The starting design was an 86-residue minibinder, set against the strands of a bacterial DUF1579 domain-containing protein.

The target sequence: MTGDVMGKPVVYDMLAGPTLAGAFTEIHMIDAKQPPEYEARVFIGYDDESDSIIAHWMDSFGARYSIPHGTGTLTADTIRFVVPYADGPFRDTLIYDEKGGAWQFVIEASQGDGSWKHFARYSVQPTDGRR

The starting binder: GRRRRGIAMLRYALLSLRLAFAVNNPGADPSAPLSEEQRRETVQVLRYASEGLEDEEVERIIEEAEAGTLSFNEAMDLFLAWIRSQ

The two are predicted to dock like this:
Amino acid sequence: MTGDVMGKPVVYDMLAGPTLAGAFTEIHMIDAKQPPEYEARVFIGYDDESDSIIAHWMDSFGARYSIPHGTGTLTADTIRFVVPYADGPFRDTLIYDEKGGAWQFVIEASQGDGSWKHFARYSVQPTDGRR
Amino acid sequence: GRRRRGIAMLRYALLSLRLAFAVNNPGADPSAPLSEEQRRETVQVLRYASEGLEDEEVERIIEEAEAGTLSFNEAMDLFLAWIRSQ
């Protein structure tokens, strides 16, 4: 998985799969550098009673940033949630591109006026077996 | 209602499975038959998501996926077709 954080290039090793008896999807990201400068485990689920995406983001910035949890919405090709951090909400969007079988992860910081500013973008591409 | 919520849970499950497939299997052919491990994971997600739905046709599709005769794309297409028919 490759992309940027505030315009600075990053490469992460990434896995995704079911966990907790299929109740959640876990995404595990770890910086490919040695030693790694970032690691995250994100747990995403759908709560049908509230019709909501619920996400828990734990990362190497520390336990303080593991709360509050994110809430959001599901569309046909998109999982989106907002984590309402005290010092400014972040919006996370996972976008499926059916034609390429690829995914984009887009992270944005709230600007306080209803607009969102770029924070990070990651691409999960098919292998470059076609180059 | 309850059925609409069950359909929404299934939609989430299908999208979650697409994410896991893309992330864990770079370069894999989604039209090839699923491996045994892929089948177990896929069925686990689908059984969790469909438990509240209690629909016989959905259960039959899950059983077909478990039996190993479907590719990833074939399984997704069957569930999406079922959703569209609702």

The binder's first helix made most of the contact. At one end, its R5, A8 and M9 sat around the target's Y46 and D48. In the middle, its Y12, L15 and L19 faced a largely hydrophobic surface that included the target's I27, I79, W103 and F105. Further along, the binder's V23 and N24 met the strand bearing the target's A16, while the second helix rested by the target's P18 and A21 to A23.

Every structure here was computed, and every verdict on binding comes from a prediction about the interface, with nothing measured. Each mutant was built on the running best and compared with it.

## Mutant 1: G27L

The first mutation was G to L at position 27, a binder loop residue with no steady contact with the target. The result was a predicted loss, and the starting design remained the running best.

The leucine only grazed the target's T127 and G129, while the binder's R18 lost its hydrogen bond to the target's Y96. Glycine can adopt backbone angles that leucine cannot, so the loop may have needed that freedom.

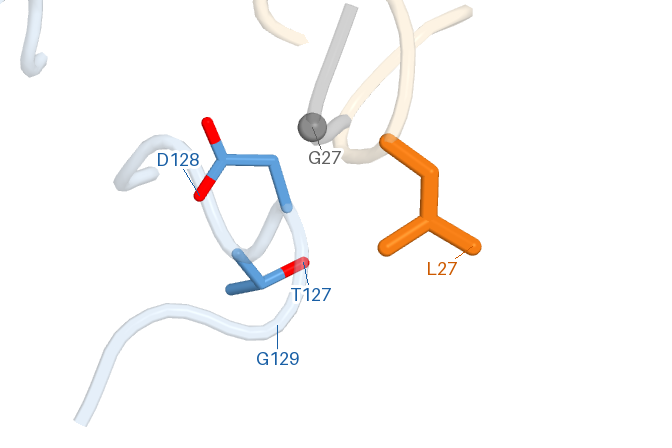
G27L near the target's T127, D128 and G129, with the old side chain in gray, the new one in orange and target residues in blue. In every panel, a dashed line is a polar contact in that particular model; only those that persist from model to model count as bonds in the text.

## Mutant 2: G6K

Another glycine without a steady target contact, this one in the first helix, changed from G to K at position 6. The mutant came out ahead in the prediction and became the running best.

K6 lay against the target's D48 and formed a salt bridge with it, and the binder's R5 now reached the target's D51. A positive charge plausibly suited this acidic edge. Lysine also favors a helix more than glycine does, which may have helped.

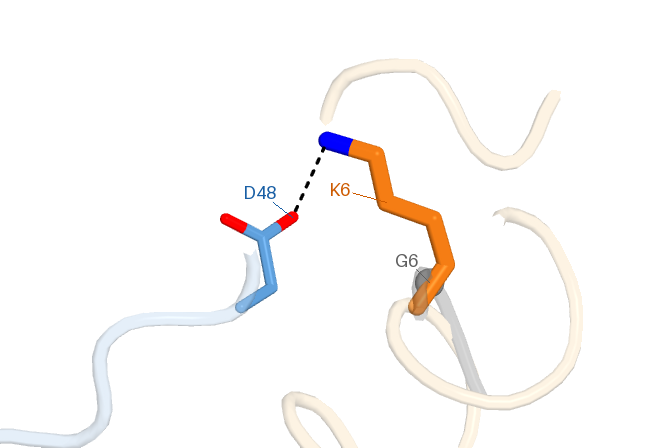
G6K beside the target's D48.

## Mutant 3: M9W

Next came M to W at position 9, where the methionine had rested on the target's Y46 and D48. This was expected to reduce affinity sharply, and it was dropped.

The tryptophan kept Y46 but lost D48. Nearby, the binder's R5 left the target's D51, and K6 no longer nestled against D48. The broad, rigid ring probably fitted poorly where a flexible chain had been.

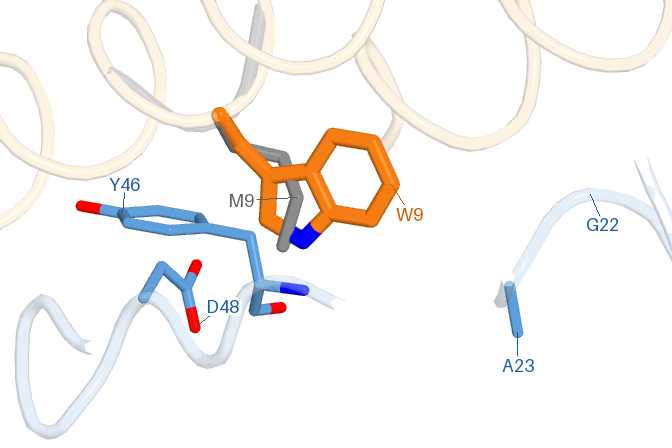
M9W with the target's Y46, D48, G22 and A23.

## Mutant 4: L19V and G27L

This mutant paired L to V at position 19 with G to L at position 27. L19 had touched the target's A16, I27, W103 and F105, while G27 lay lightly against its T127 and G129. The pair brought a large predicted loss and was discarded.

V19 met the target's L94 and W103 but no longer reached A16, I27 or F105, and the new loop leucine made no steady contact. The shorter valine likely underfilled the hydrophobic patch. G27L had already been unfavorable alone, though, so the blame could not be assigned to valine only.

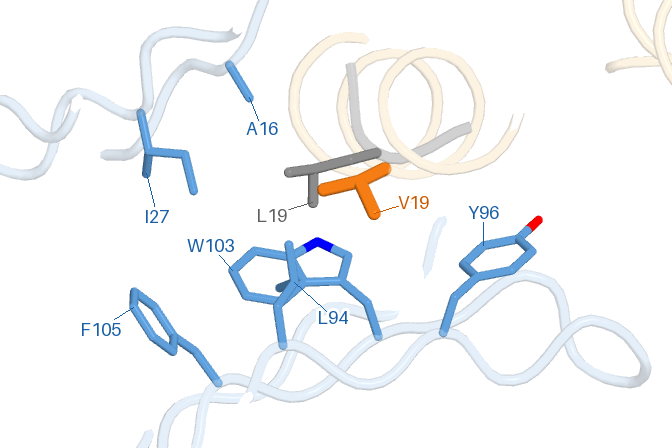
L19V among the target's A16, I27, L94, W103 and F105.

## Mutant 5: L19A

A single mutation, L to A at position 19, trimmed the side chain that had touched the target's A16, I27, W103 and F105. The mutant fell far behind in the prediction, leaving the G6K design as the running best.

The alanine merely brushed W103. The binder's R18 traded its hydrogen bond to the target's Y96 for a salt bridge with E98, which evidently did not compensate. This patch seemed to need a hydrophobic side chain with leucine's reach.

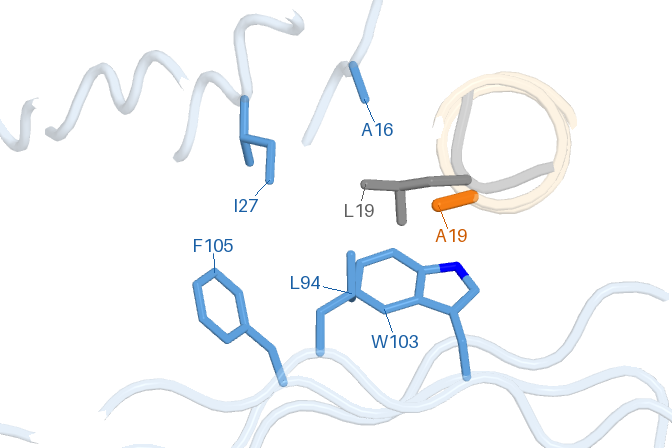
L19A facing the target's A16, I27, W103 and F105.

## Mutant 6: R5G

The mutation R to G at position 5 removed an arginine that touched the target's D48 and D51 and hydrogen-bonded to the D48 backbone. Predicted affinity was essentially unchanged, and the mutation was not kept.

Glycine had only faint contact with the target's Y46 and D48. The lost contacts did not explain such a flat result. Perhaps holding a long, flexible arginine in place cost about as much as it returned.

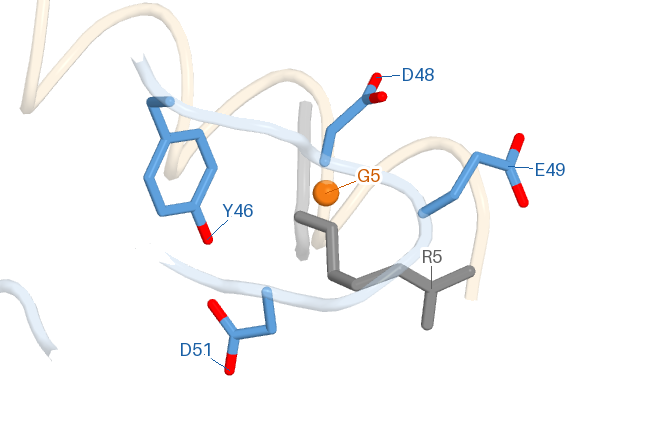
R5G near the target's Y46, D48 and D51.

## Mutant 7: Q44R and Y48W

The second helix received Q to R at position 44 and Y to W at position 48. Q44 had touched the target's A21 and G22, and Y48 its G22 and A23. Together the mutations gave a predicted gain, and both entered the running best.

W48 spread across A21, G22 and A23, whereas R44 only skimmed A21. The first helix shifted its contacts too: R11 reached the target's A76, and Y12 gained a hydrogen bond to the T25 backbone, although R18 lost its bond to Y96. Better seating of the whole binder was a possible explanation, but this mutant could not separate the two mutations.

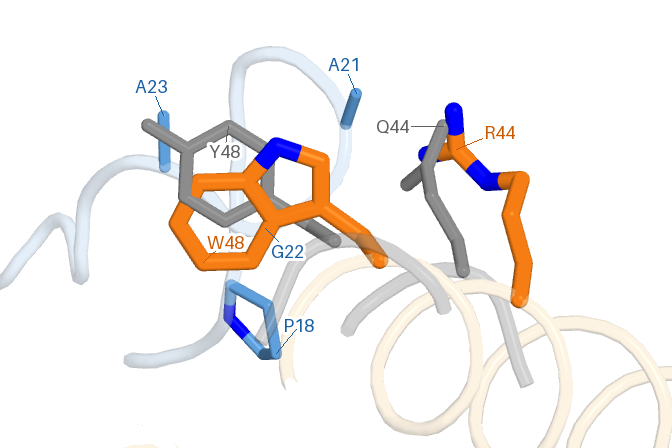
Q44R and Y48W by the target's P18, A21, G22 and A23.

## Mutant 8: R5N

Here the change was R to N at position 5, replacing the arginine that lay against the target's D48 and D51 and bonded to the D48 backbone. It was expected to enhance affinity, so it was carried forward.

Asparagine made the same contacts, which left the gain without a visible cause. A shorter polar side chain may have formed that hydrogen bond while giving up less freedom of motion. A positive charge was apparently unnecessary here.

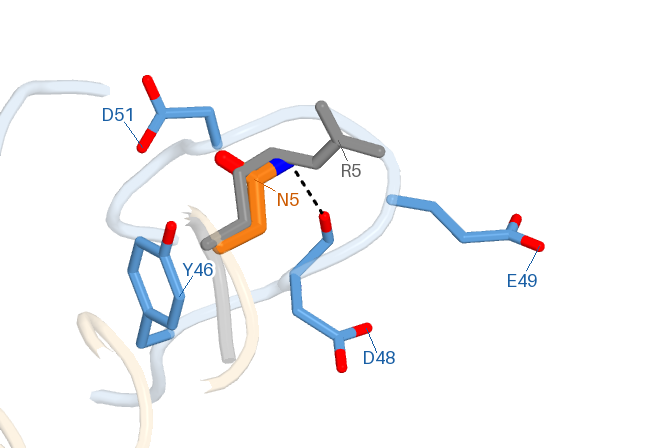
R5N with the target's Y46, D48, E49 and D51.

## Mutant 9: L15D and E41R

This mutant combined L to D at position 15 with E to R at position 41. The binder's L15 had sat against the target's D77, I79, Y96 and W103, while E41 just reached its P18. The predicted loss was severe, and neither mutation was retained.

The binder could no longer be placed with confidence, so there were no new contacts to read. Aspartate was the likelier culprit, since it would put a negative charge among hydrophobic groups and beside the target's acidic D77. Neither mutation was tested alone, however.

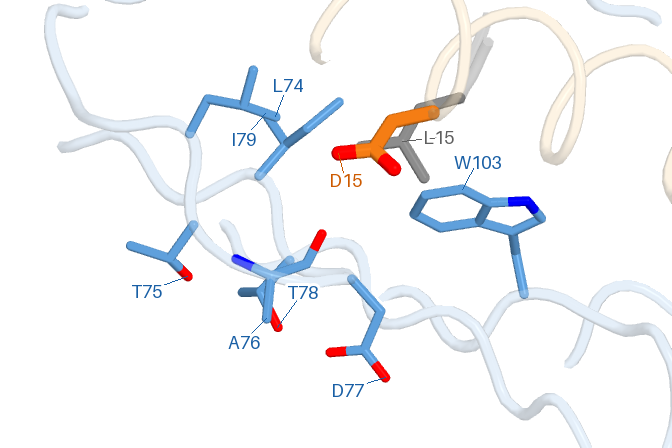
L15D with the target's D77, T78, I79 and W103.

## Mutant 10: W48Y

The mutation W to Y at position 48 restored the original residue where tryptophan had covered the target's A21, G22 and A23. The prediction put the two designs about level, and W48 stayed.

Tyrosine covered the same residues, so either flat ring seemed able to lie over these small amino acids. That suggested the gain in mutant 7 had not depended on tryptophan. It pointed toward R44, although that residue's sparse contact offered little explanation.

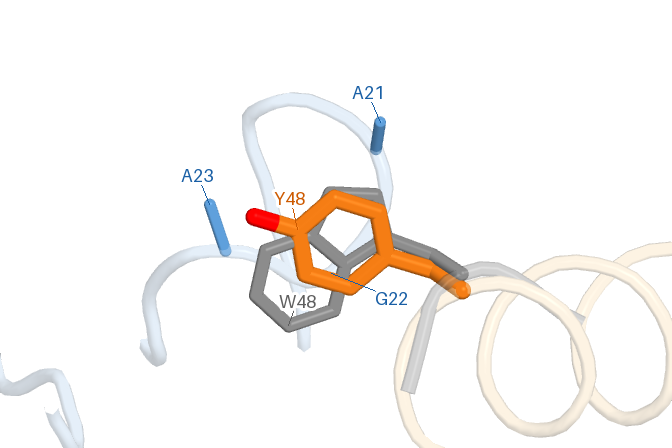
W48Y over the target's A21, G22 and A23.

## Mutant 11: R11Y and L19A

Next, R to Y at position 11 accompanied L to A at position 19. R11 had touched the target's A76, and L19 its A16, I27, W103 and F105. The combination was expected to reduce affinity greatly and was set aside.

No reliable binding arrangement emerged. L19A had already caused a large predicted loss alone, so it could account for much of this one. The tyrosine did not rescue it, and its own effect remained unknown.

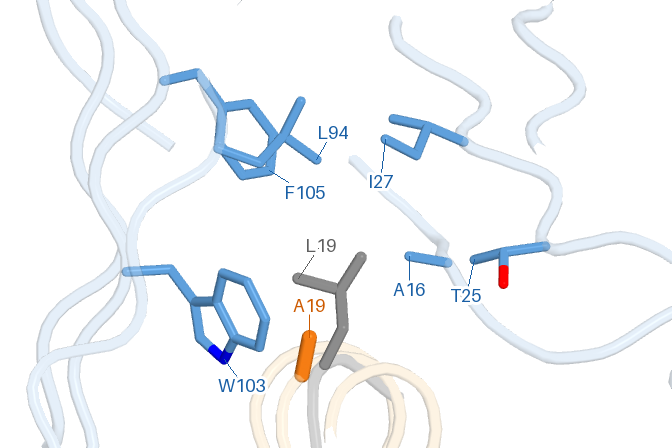
L19A, with the mutant laid onto the earlier design's pose, near the target's A16, I27, W103 and F105.

## Mutant 12: Y12A

The mutation Y to A at position 12 removed a ring that contacted the target's G45, Y46, L74 and I79. The tyrosine had also hydrogen-bonded to the target's T25 and to the backbones of T25 and I44. A large predicted loss followed, and Y12 was retained.

Alanine touched only Y46. It gave up both the hydrogen bonds and most of the hydrophobic contact, and either could have driven the result.

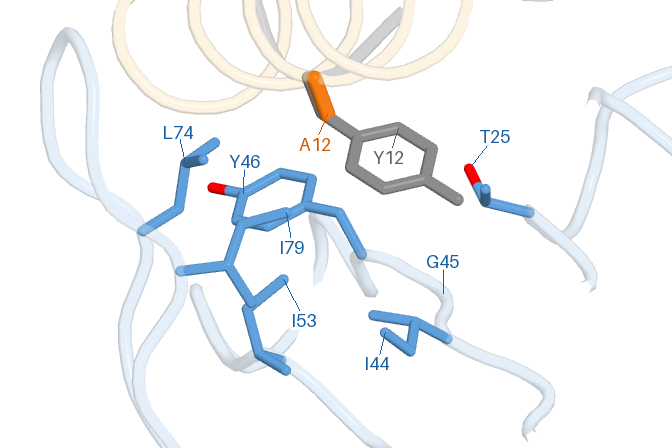
Y12A among the target's T25, I44, G45, Y46, L74 and I79.

## Mutant 13: M9L

With M to L at position 9, leucine replaced the methionine lying against the target's Y46 and D48. The prediction showed no real change, so the running best kept methionine.

Leucine preserved both contacts. Taken with the tryptophan mutant, this suggested that the site accepted a medium-sized hydrophobic chain but had little room for a bulky ring.

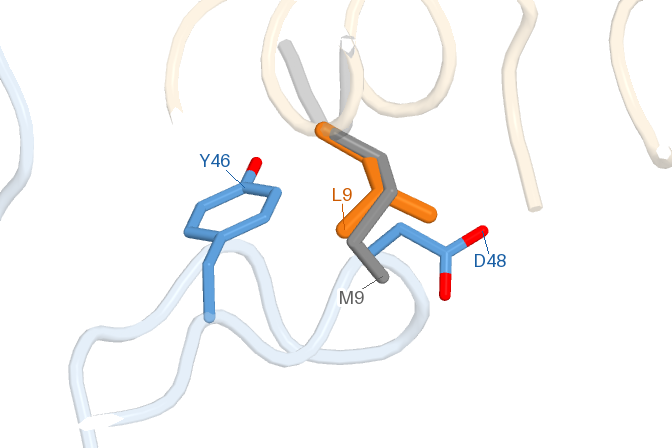
M9L against the target's Y46 and D48.

## Mutant 14: K6R

The lysine that formed a salt bridge with the target's D48 changed from K to R at position 6. In the prediction this was roughly a tie, and K6 remained.

Arginine made the same salt bridge. What counted was probably a positive charge within reach of D48, and either residue could supply one.

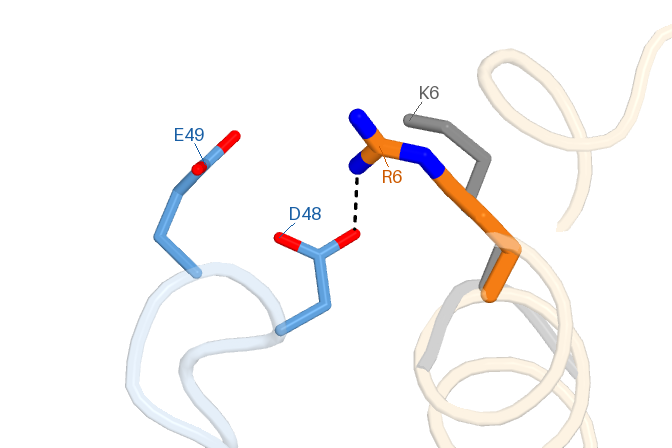
K6R beside the target's D48 and E49.

## Mutant 15: A8F

The mutation A to F at position 8 enlarged a residue that touched the target's Y46. Expected affinity hardly moved, and the mutation was not adopted.

Phenylalanine kept Y46 and reached the target's L74, but the binder's Y12 lost contact with the target's I79. The two effects may have cancelled. There was room for a ring here, with no evident reward for adding one.

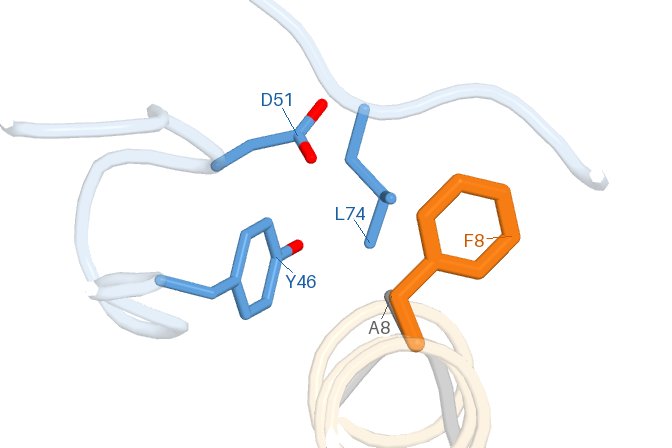
A8F near the target's Y46, D51 and L74.

## Mutant 16: S16M

Next was S to M at position 16, where the serine had touched and hydrogen-bonded to the target's T25. This mutant came out behind in the prediction, so serine stayed.

Methionine contacted T25 and I79 but made no hydrogen bond, and the binder's Y12 gained contact with the target's I44 and I53. More hydrophobic contact was therefore not enough. A small hydroxyl-bearing residue was probably the better partner for T25.

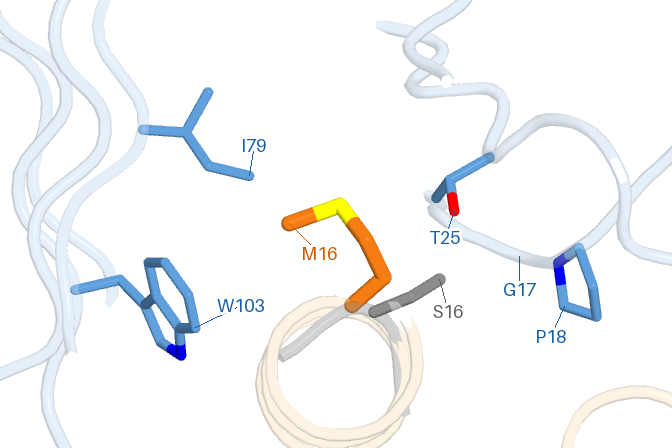
S16M with the target's T25, I79 and W103.

## Mutant 17: Y12L

The mutation Y to L at position 12 replaced the tyrosine that hydrogen-bonded at the target's T25 and I44 and touched its G45, Y46, L74 and I79. It trailed the running best by a wide margin in the prediction and was rejected.

Leucine contacted G45, Y46 and I53, but lost L74, I79 and the hydrogen bonds. Together with the alanine mutant, this implied that hydrophobicity alone was insufficient. The site likely needed tyrosine's ring, its hydroxyl or both.

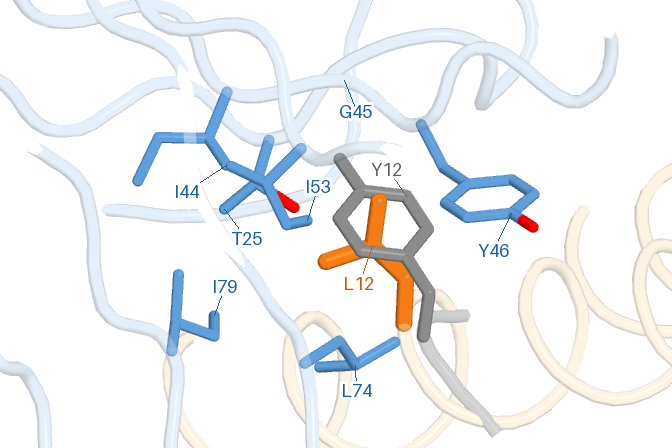
Y12L among the target's T25, I44, G45, Y46 and I53.

## Mutant 18: N5G

The mutation N to G at position 5 removed the asparagine that touched the target's D48 and D51 and bonded to the D48 backbone. The outcome was a predicted loss, and N5 was kept.

Glycine was left in marginal contact with the target's Y46 and D48. This agreed with the earlier mutants, in which glycine had matched arginine and asparagine had beaten arginine. The benefit seemed to come from making the hydrogen bond with a compact side chain.

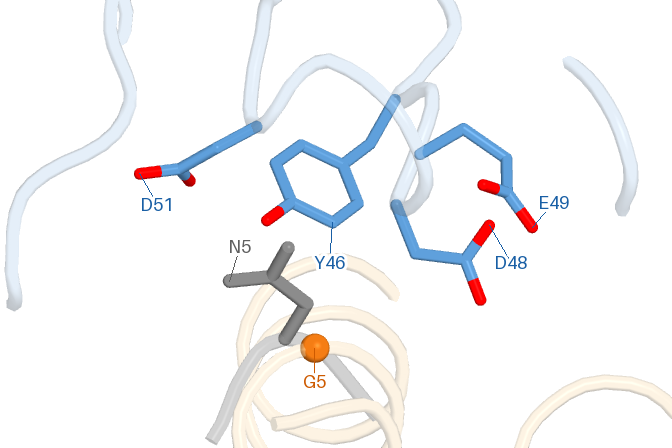
N5G near the target's Y46, D48 and D51.

## The overall best design

The best design was mutant 8, carrying R5N, G6K, Q44R and Y48W. It came out far ahead of the start in the prediction, with a confidently modelled interface.

Its sequence: GRRRNKIAMLRYALLSLRLAFAVNNPGADPSAPLSEEQRRETVRVLRWASEGLEDEEVERIIEEAEAGTLSFNEAMDLFLAWIRSQ

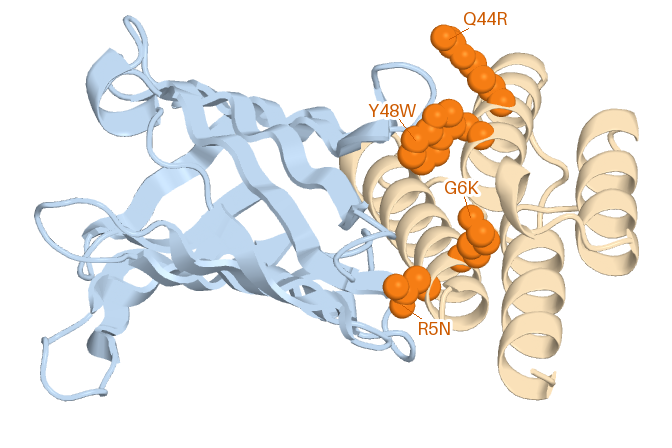
The final complex, with the target in pale blue, the binder in pale orange and side chains that differ from the start as orange spheres.

## What this target wants

The predictions favored a binder anchored by the middle of its first helix. Position 12 needed tyrosine, combining hydrophobic contact with hydrogen bonds at the target's T25 and I44. Position 19 favored leucine reaching the target's I27, W103 and F105. Leucine at position 15 probably mattered too, though it was changed only alongside another mutation. At position 16, serine was preferred to methionine.

By the target's acidic D48, the predictions favored asparagine at binder position 5, lysine or arginine at 6, and methionine or leucine at 9. Position 8 tolerated alanine or phenylalanine. On the second helix, the favored pairing was arginine at 44 with tyrosine or tryptophan at 48, the ring lying over the target's A21 to A23.

The changes to avoid, on this computed evidence, were shrinking Y12 or L19, putting tryptophan at position 9, replacing the loop's G27 with leucine, and probably placing an acid at position 15.